A phenylalanine sits on a strand of the target, a bacterial DUF4258 domain-containing protein, forming a hydrophobic patch with a valine and a methionine. The starting nanobody lays its CDR3 loop across this patch and the neighboring helices.

Target sequence: MEGTKYFRDMLEERGINPSWVERAITTPEKVEDHDDGTRHFLRRIEEHENRWLRVVVNMRSQPNKAVTAFFDRRMRDKK

Starting nanobody: QVKLQESGGGLVQPGGSLRLSCASSVPILKFQAVGWYRQAPGKQRELVAGITPGGSTDYADSVKGRFTISRDDAKNTVFLQMNSLTTEDTAVYYCNALSLRGYILSEYWGQGTQVTVSS

Here is the predicted structure of the unmutated complex.
């Protein structure tokens, strides 16, 4: 399947541990609903200097798929 | 069909306590996370607390130390114990459950229960 395999390949290319993505989705510190139909799950990752990981899930697709993940520098010093 | 039903909301004075329950029509062990969100009038819905099958918990900063999430897998129920309530905790509280497989997310919501903290 293109979507899930593509997302996994992106994680590898970005050096993002898949377990960090699962942790952000299952135990988020912040969750945002965006007008484009995505939900963003945010969590600091202790193993990665407590940087904020943002995982974006498309809530309009069938099925709902994770579409991207990245460390969001804009979240530095946010609550 | 997965159904989540909240109960235990109501009117309480500041400093008081309430215990919310969320009953699931299916075993809660099947979800990768179960928890609570809340929405006050005119505000965006926000995460309150979550719990995983392994017992890991997370809380919004605004409720840490005052709220406790727990689960009873035999009763298919998740609880939110809310202590030291303030008027800022007034909101509709929603039970939420997530199933995550291969980064495909299925999400379920209850219909909500009102919590009102007022003198």
């Amino acid at each position: 399947m293109e979507g899930t395999k593509y997302f996994r390949d992106m994680l590898e290319e970005r050096g993002i541990n898949p377990s960090w993505v699962e942790r952000a989705i299952t135990t988020p510190e912040k969750v945002e609903d965006h007008d484009d139909g995505t939900r963003h799950f945010l969590r600091r990752i202790e193993e990665h200097e407590n940087r904020w990981l943002r995982v974006v899930v498309n809530m309009r697709s069938q099925p709902n798929k994770a579409v991207t993940a990245f460390f969001d520098r804009r979240m530095r010093d946010k609550k | 069909q997965v159904k989540l039903q909240e109960s235990g909301g109501g009117l309480v004075q500041p400093g008081g306590s309430l215990r919310l329950s969320c009953a699931s029509s299916v075993p809660i062990l099947k979800f990768q996370a179960v928890g609570w969100y809340r929405q006050a009038p005119g505000k965006q819905r926000e995460l309150v607390a979550g719990i995983t099958p392994g017992g890991s918990t997370d809380y919004a900063d605004s409720v840490k130390g005052r709220f406790t999430i727990s689960r009873d897998d035999a009763k298919n129920t998740v609880f939110l114990q809310m202590n030291s309530l303030t008027t800022e905790d007034t909101a509709v509280y929603y039970c939420n459950a997530l199933s995550l497989r291969g980064y495909i997310l299925s999400e379920y919501w209850g219909q909500g229960t009102q919590v009102t903290v007022s003198s």

All structures and binding effects here are model predictions, so experiments might show something different. Residues are numbered sequentially along each chain, not by an antibody scheme, and every mutation is in the binder.

## Variant 1: Ile104Pro

Ile104 in CDR3 rests against target Pro63. Proline here brings a large predicted loss relative to the start, and the model finds no reliable placement for the binder. Its ring may distort the backbone between binder Tyr103 and Leu105, which both form main-chain hydrogen bonds with the target.

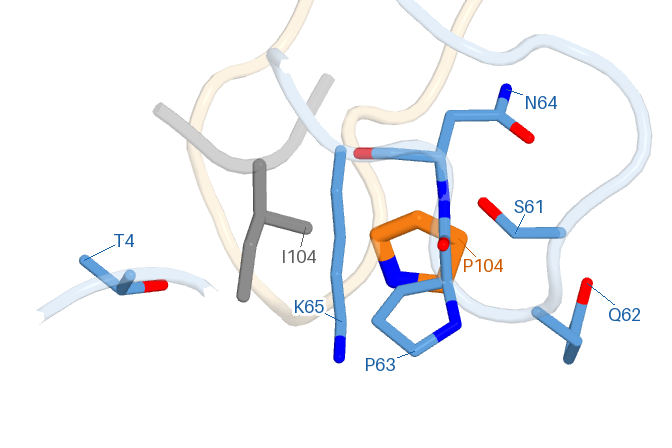
Ile104Pro laid onto the earlier pose near target Pro63 and Asn64, with the old side chain gray, the new one orange and target residues blue. Dashes in these pictures mark polar contacts in a single prediction; the text goes by what most predictions agree on, which may be fewer bonds.

## Variant 2: Leu98Tyr

Leu98 in CDR3 only grazes target Ile25 and Phe41. With tyrosine, the nanobody is much less likely to bind, by the model. The docking becomes uncertain, perhaps because the ring needs more room than is available.

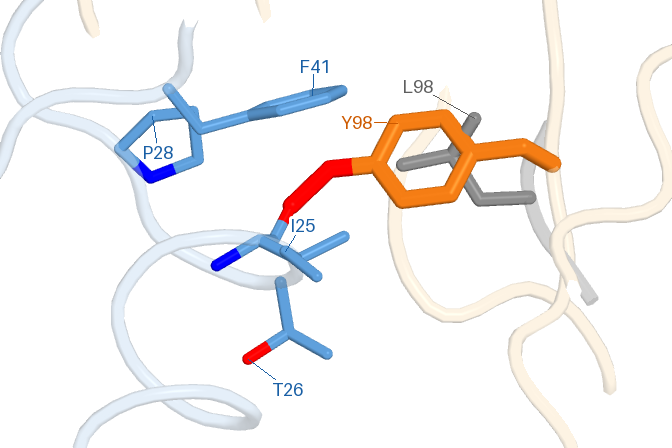
Leu98Tyr beside target Ile25 and Phe41.

## Variant 3: Glu107Thr

Glu107 in CDR3 forms a salt bridge with target Arg39 and touches Met59. Threonine gives a large predicted loss, with no dependable pose. A short, neutral side chain presumably cannot replace the charge pair.

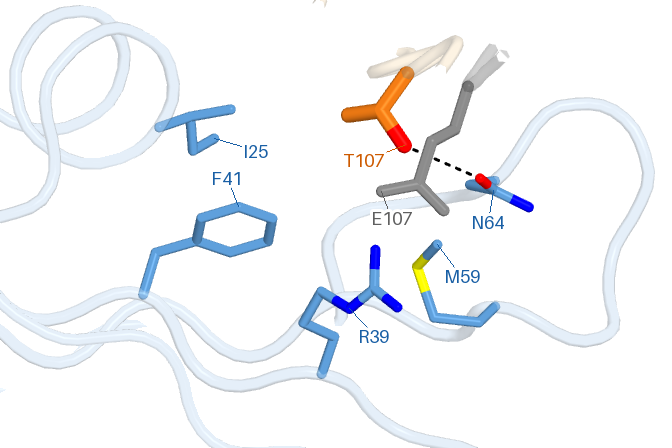
Glu107Thr near target Arg39 and Met59.

## Variant 4: Ala33Tyr

Ala33 in CDR1 sits against target Thr26. The predicted loss with tyrosine is large. No convincing complex emerges, suggesting that a space suited to a methyl group cannot hold a ring.

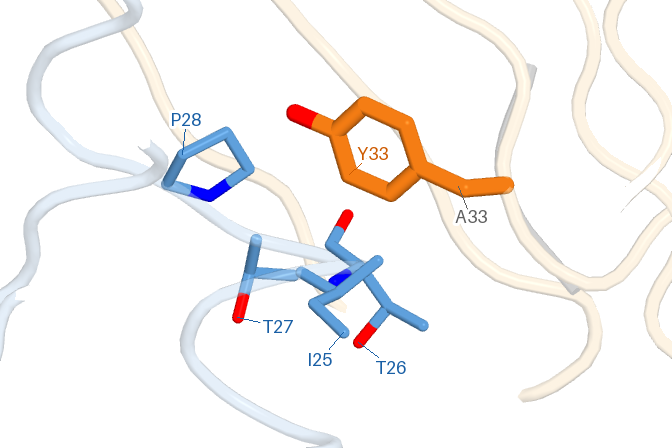
Ala33Tyr laid onto the earlier pose near target Thr26.

## Variant 5: Ile104Leu

Leucine replaces its isomer against target Pro63. This is a predicted loss, so the starting design remains the current lead. Leu104 keeps that contact and reaches target Thr4 and Lys65, while binder Gly102 loses its backbone hydrogen bond to Thr4. The altered branching may shift the loop, though the contacts do not settle the cause.

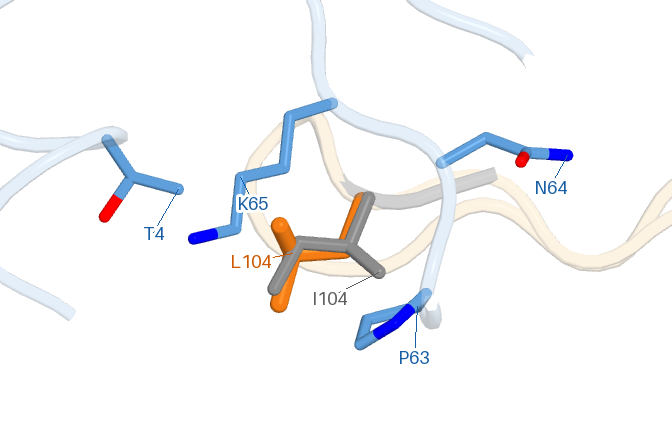
Ile104Leu among target Thr4, Pro63 and Lys65.

## Variant 6: Asp58Arg

Asp58 in CDR2 touches target Thr27. Reversing its charge yields a predicted gain, and this variant becomes the current lead. Arg58 lies against target Glu29 without a salt bridge, so the benefit may come from removing a negative charge near that glutamate. The gain comes even though binder Gly102 loses its hydrogen bond to target Thr4, and binder Glu107 its contact with target Met59.

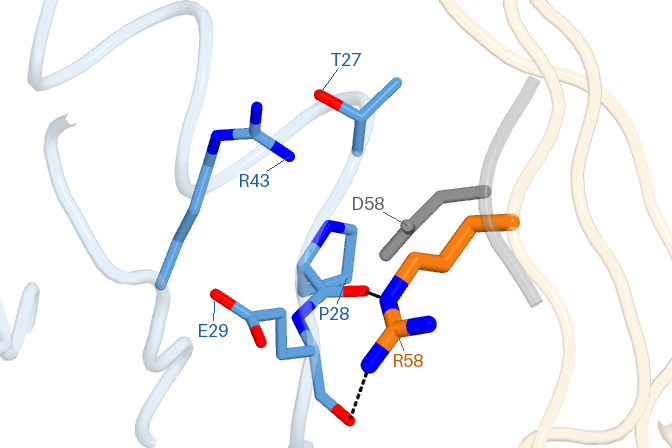
Asp58Arg near target Thr27 and Glu29.

## Variant 7: Leu105Ser

Leu105 in CDR3 covers target Phe41, Val57 and Met59, and its backbone hydrogen-bonds to that of Asn64. By the model, serine leaves the nanobody far less likely to bind. Ser105 loses these contacts and merely brushes target Pro63, probably because it is too small and polar for the hydrophobic patch.

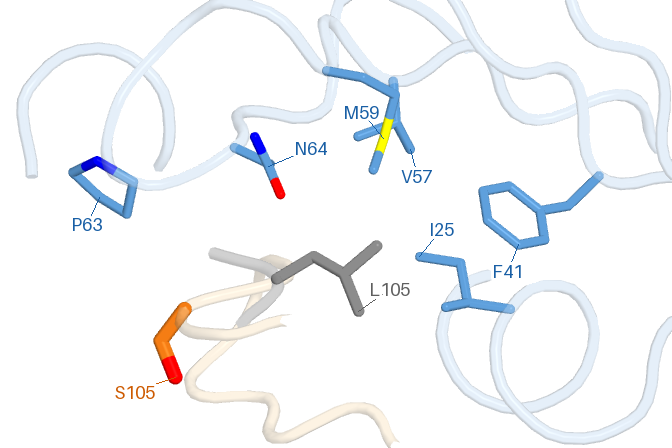
Leu105Ser with target Phe41, Val57, Met59 and Pro63.

## Variant 8: Leu100Pro

Leu100 in CDR3 leans on Glu22 and Ile25 of a target helix. A large predicted loss follows the change to proline. The binder's position is unresolved, plausibly because proline both shrinks the nonpolar surface and constrains the loop.

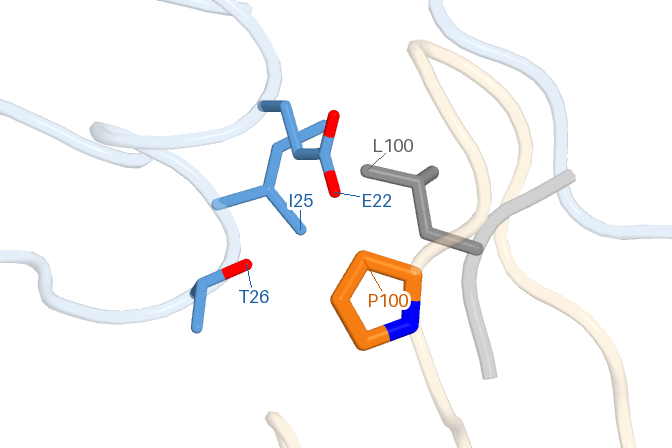
Leu100Pro beside target Glu22 and Ile25.

## Variant 9: Arg58Asn

Arg58, resting on target Glu29, becomes a shorter, neutral asparagine. The variant is more likely to bind, by the model, and takes over as the current lead. Asn58 touches target Thr27 and Pro28 and hydrogen-bonds to the Pro28 backbone. Binder framework residues Tyr37 and Leu47 now meet target Val31, although binder Lys64 approaches the like-charged target Arg44. The amide probably helps by bonding at close range without restoring aspartate's charge.

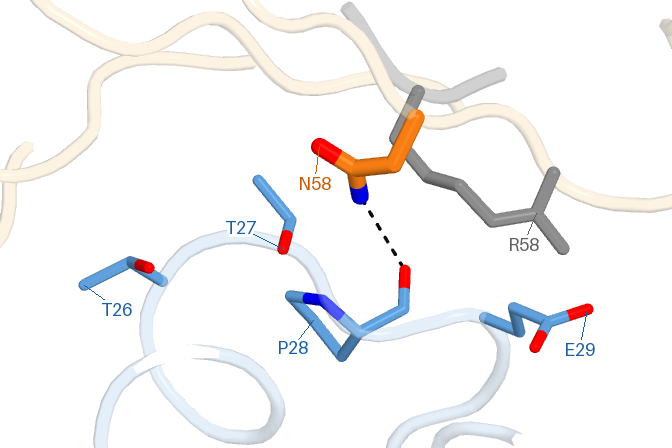
Arg58Asn alongside target Thr27, Pro28 and Glu29.

## Variant 10: Ile104Gln

Polar glutamine replaces the isoleucine touching target Pro63. Predicted binding is essentially unchanged, and the current lead keeps isoleucine. Gln104 makes the same contact, suggesting that this position need not be hydrophobic.

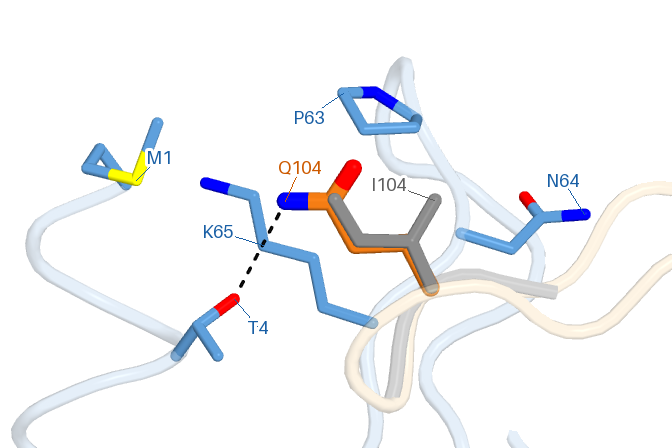
Ile104Gln near target Pro63 and Lys65.

## Variant 11: Ala33Val

Valine adds branching where Ala33 meets target Thr26. The result is a predicted loss. Val33 still touches Thr26 and binder Leu105 gains target Ile25, but binder Asn58 no longer rests against target Pro28. The extra bulk may nudge the binder out of its fit.

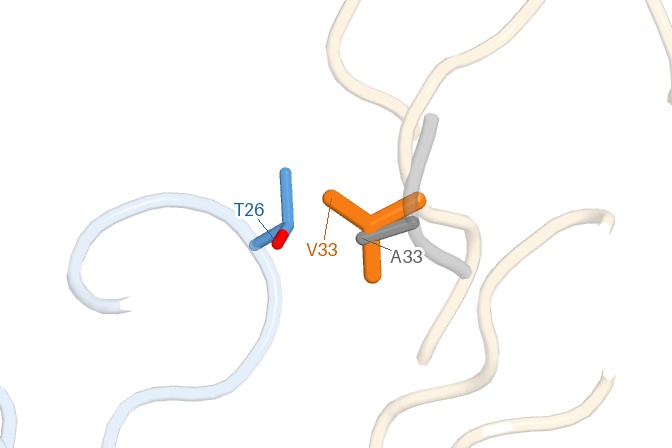
Ala33Val next to target Thr26.

## Variant 12: Leu105Phe

An aromatic ring replaces the leucine on target Phe41, Val57 and Met59. The model rates this variant less likely to bind. Phe105 keeps those contacts and the backbone bond and also presses on target Asn64, while binder Glu107 leaves target Met59. The flat, larger ring may suit the patch less well than an aliphatic chain.

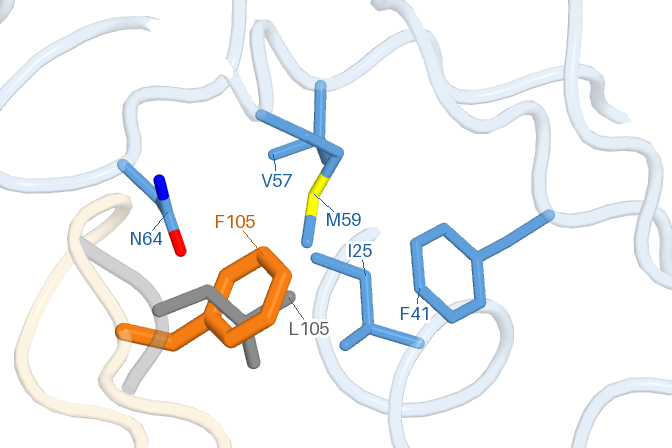
Leu105Phe with target Phe41, Val57, Met59 and Asn64.

## Variant 13: Glu107Arg

This mutation reverses the charge of the glutamate that pairs with target Arg39 and touches Met59. It produces a large predicted loss and no trustworthy pose. Repulsion may contribute, but the threonine result suggests that losing the salt bridge is costly in itself.

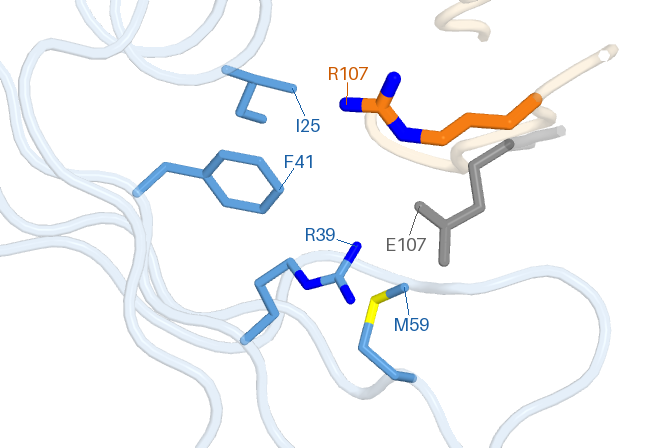
Glu107Arg near target Arg39 and Met59.

## Variant 14: Tyr103Trp

Tyr103 in CDR3 nestles among target Phe7, Arg8, Leu11 and Val21, with a main-chain hydrogen bond to Ala66. Tryptophan leaves the prediction about level and is not retained. It keeps Phe7, Val21 and the bond, trading Arg8 and Leu11 for target Pro18 in what may be an even exchange.

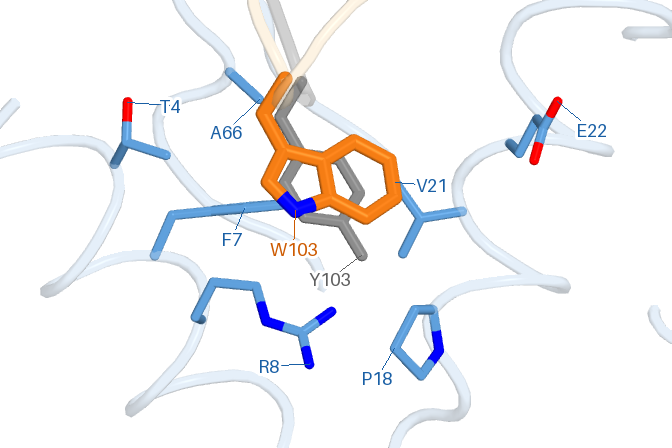
Tyr103Trp among target Phe7, Pro18, Val21 and Ala66.

## Variant 15: Gly102Ala

Gly102 in CDR3 lies just within reach of target Thr4. Alanine makes no appreciable difference to predicted binding, so glycine stays. Ala102 only skims target Thr4 and Arg8, apparently too lightly to matter.

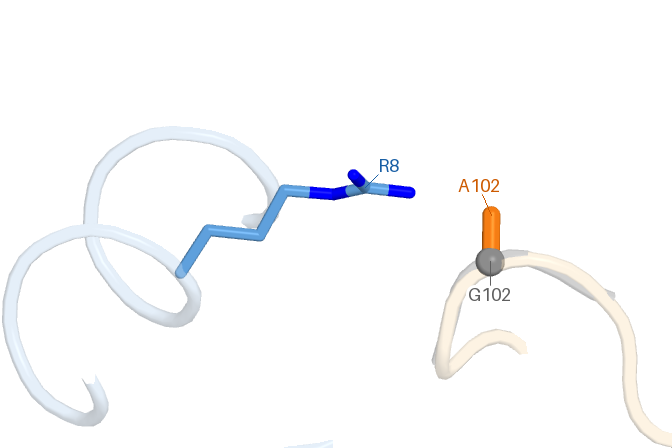
Gly102Ala near target Arg8.

## Variant 16: Ala33Leu

Leucine lengthens the side chain facing target Thr26. The nanobody becomes much less likely to bind, by the model, and cannot be placed with confidence. Together with valine and tyrosine, this points to a tight size limit.

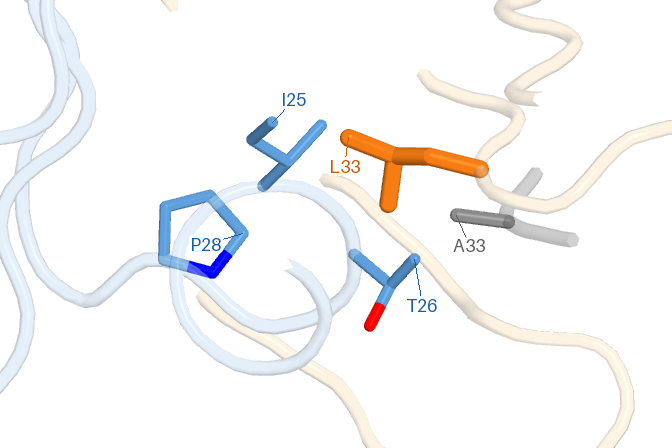
Ala33Leu beside target Ile25, Thr26 and Pro28.

## Variant 17: Leu105Ile

Isoleucine moves the branch point of the side chain covering target Phe41, Val57 and Met59. Predicted binding holds steady, and the current lead keeps leucine. Ile105 swaps Met59 for target Ile25 and preserves the backbone bond, while binder Leu98 settles onto target Ile25 and Phe41. Similar size and aliphatic character appear sufficient.

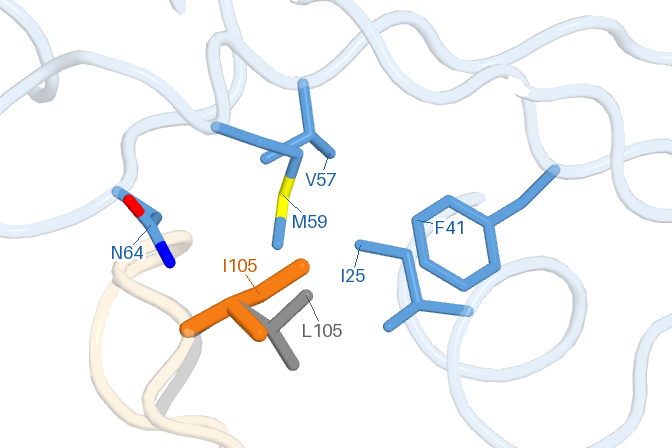
Leu105Ile with target Ile25, Phe41 and Val57.

## Variant 18: Leu100Phe

Phenylalanine replaces the leucine lying on target Glu22 and Ile25. A predicted gain makes this the current lead. Phe100 keeps Ile25 and exchanges Glu22 for target Val21 and Ala66, while binder Glu107 loses touch with target Met59. The ring likely benefits from reaching a more uniformly nonpolar surface.

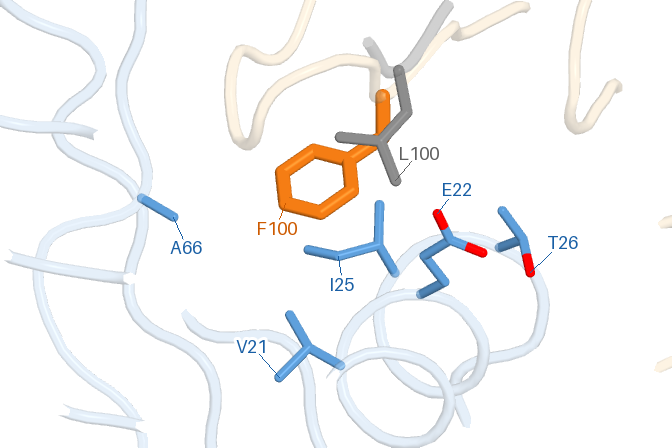
Leu100Phe among target Val21, Glu22, Ile25 and Ala66.

## Variant 19: Tyr103Phe

In the current lead, Tyr103 contacts target Phe7, Arg8 and Leu11 and hydrogen-bonds to Arg8 and the Ala66 backbone. Removing its hydroxyl is about neutral in the model, so tyrosine stays. Phe103 loses the Arg8 bond but keeps the rest and adds target Pro18 and Val21, which may compensate.

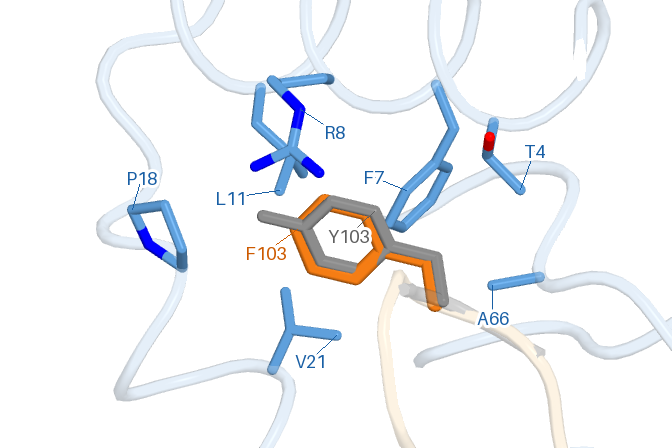
Tyr103Phe with target Phe7, Arg8, Leu11, Pro18 and Val21.

## The final design and the target's preferences

The best design is variant 18, which carries Asp58Asn and Leu100Phe. It shows a large predicted gain over the start and a confidently modelled interface.

Final sequence: QVKLQESGGGLVQPGGSLRLSCASSVPILKFQAVGWYRQAPGKQRELVAGITPGGSTNYADSVKGRFTISRDDAKNTVFLQMNSLTTEDTAVYYCNALSFRGYILSEYWGQGTQVTVSS

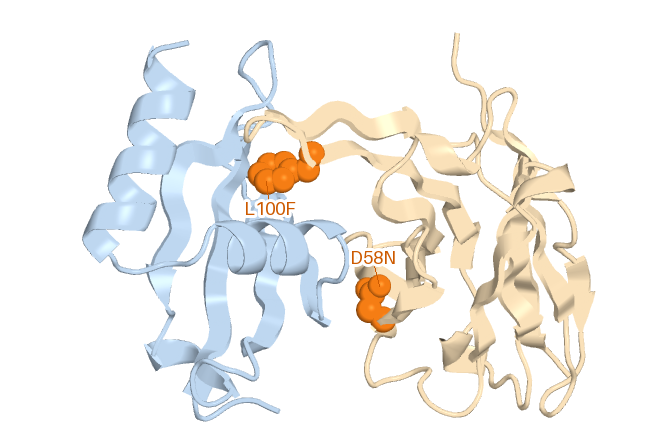
The whole final complex, with the target pale blue, the binder pale orange, and the changed side chains Asn58 and Phe100 as orange spheres.

The predictions favor an interface carried mainly by CDR3, with binder positions 103 and 105 bonding backbone to backbone with target Ala66 and Asn64. Within that loop they favor phenylalanine at 100 against target Val21 and Ile25, an aromatic ring at 103 beside target Phe7, leucine or isoleucine at 105 on the target's Phe41 patch, and glutamate at 107 opposite target Arg39. Elsewhere in the binder, they favor a small alanine at 33 and a neutral, hydrogen-bonding asparagine at 58. Alanine at 102 and glutamine at 104 are tolerated.

By the model, the binder should avoid added bulk at 33, tyrosine at 98, proline at 100 or 104, leucine at 104, serine or phenylalanine at 105, and loss of the negative charge at 107.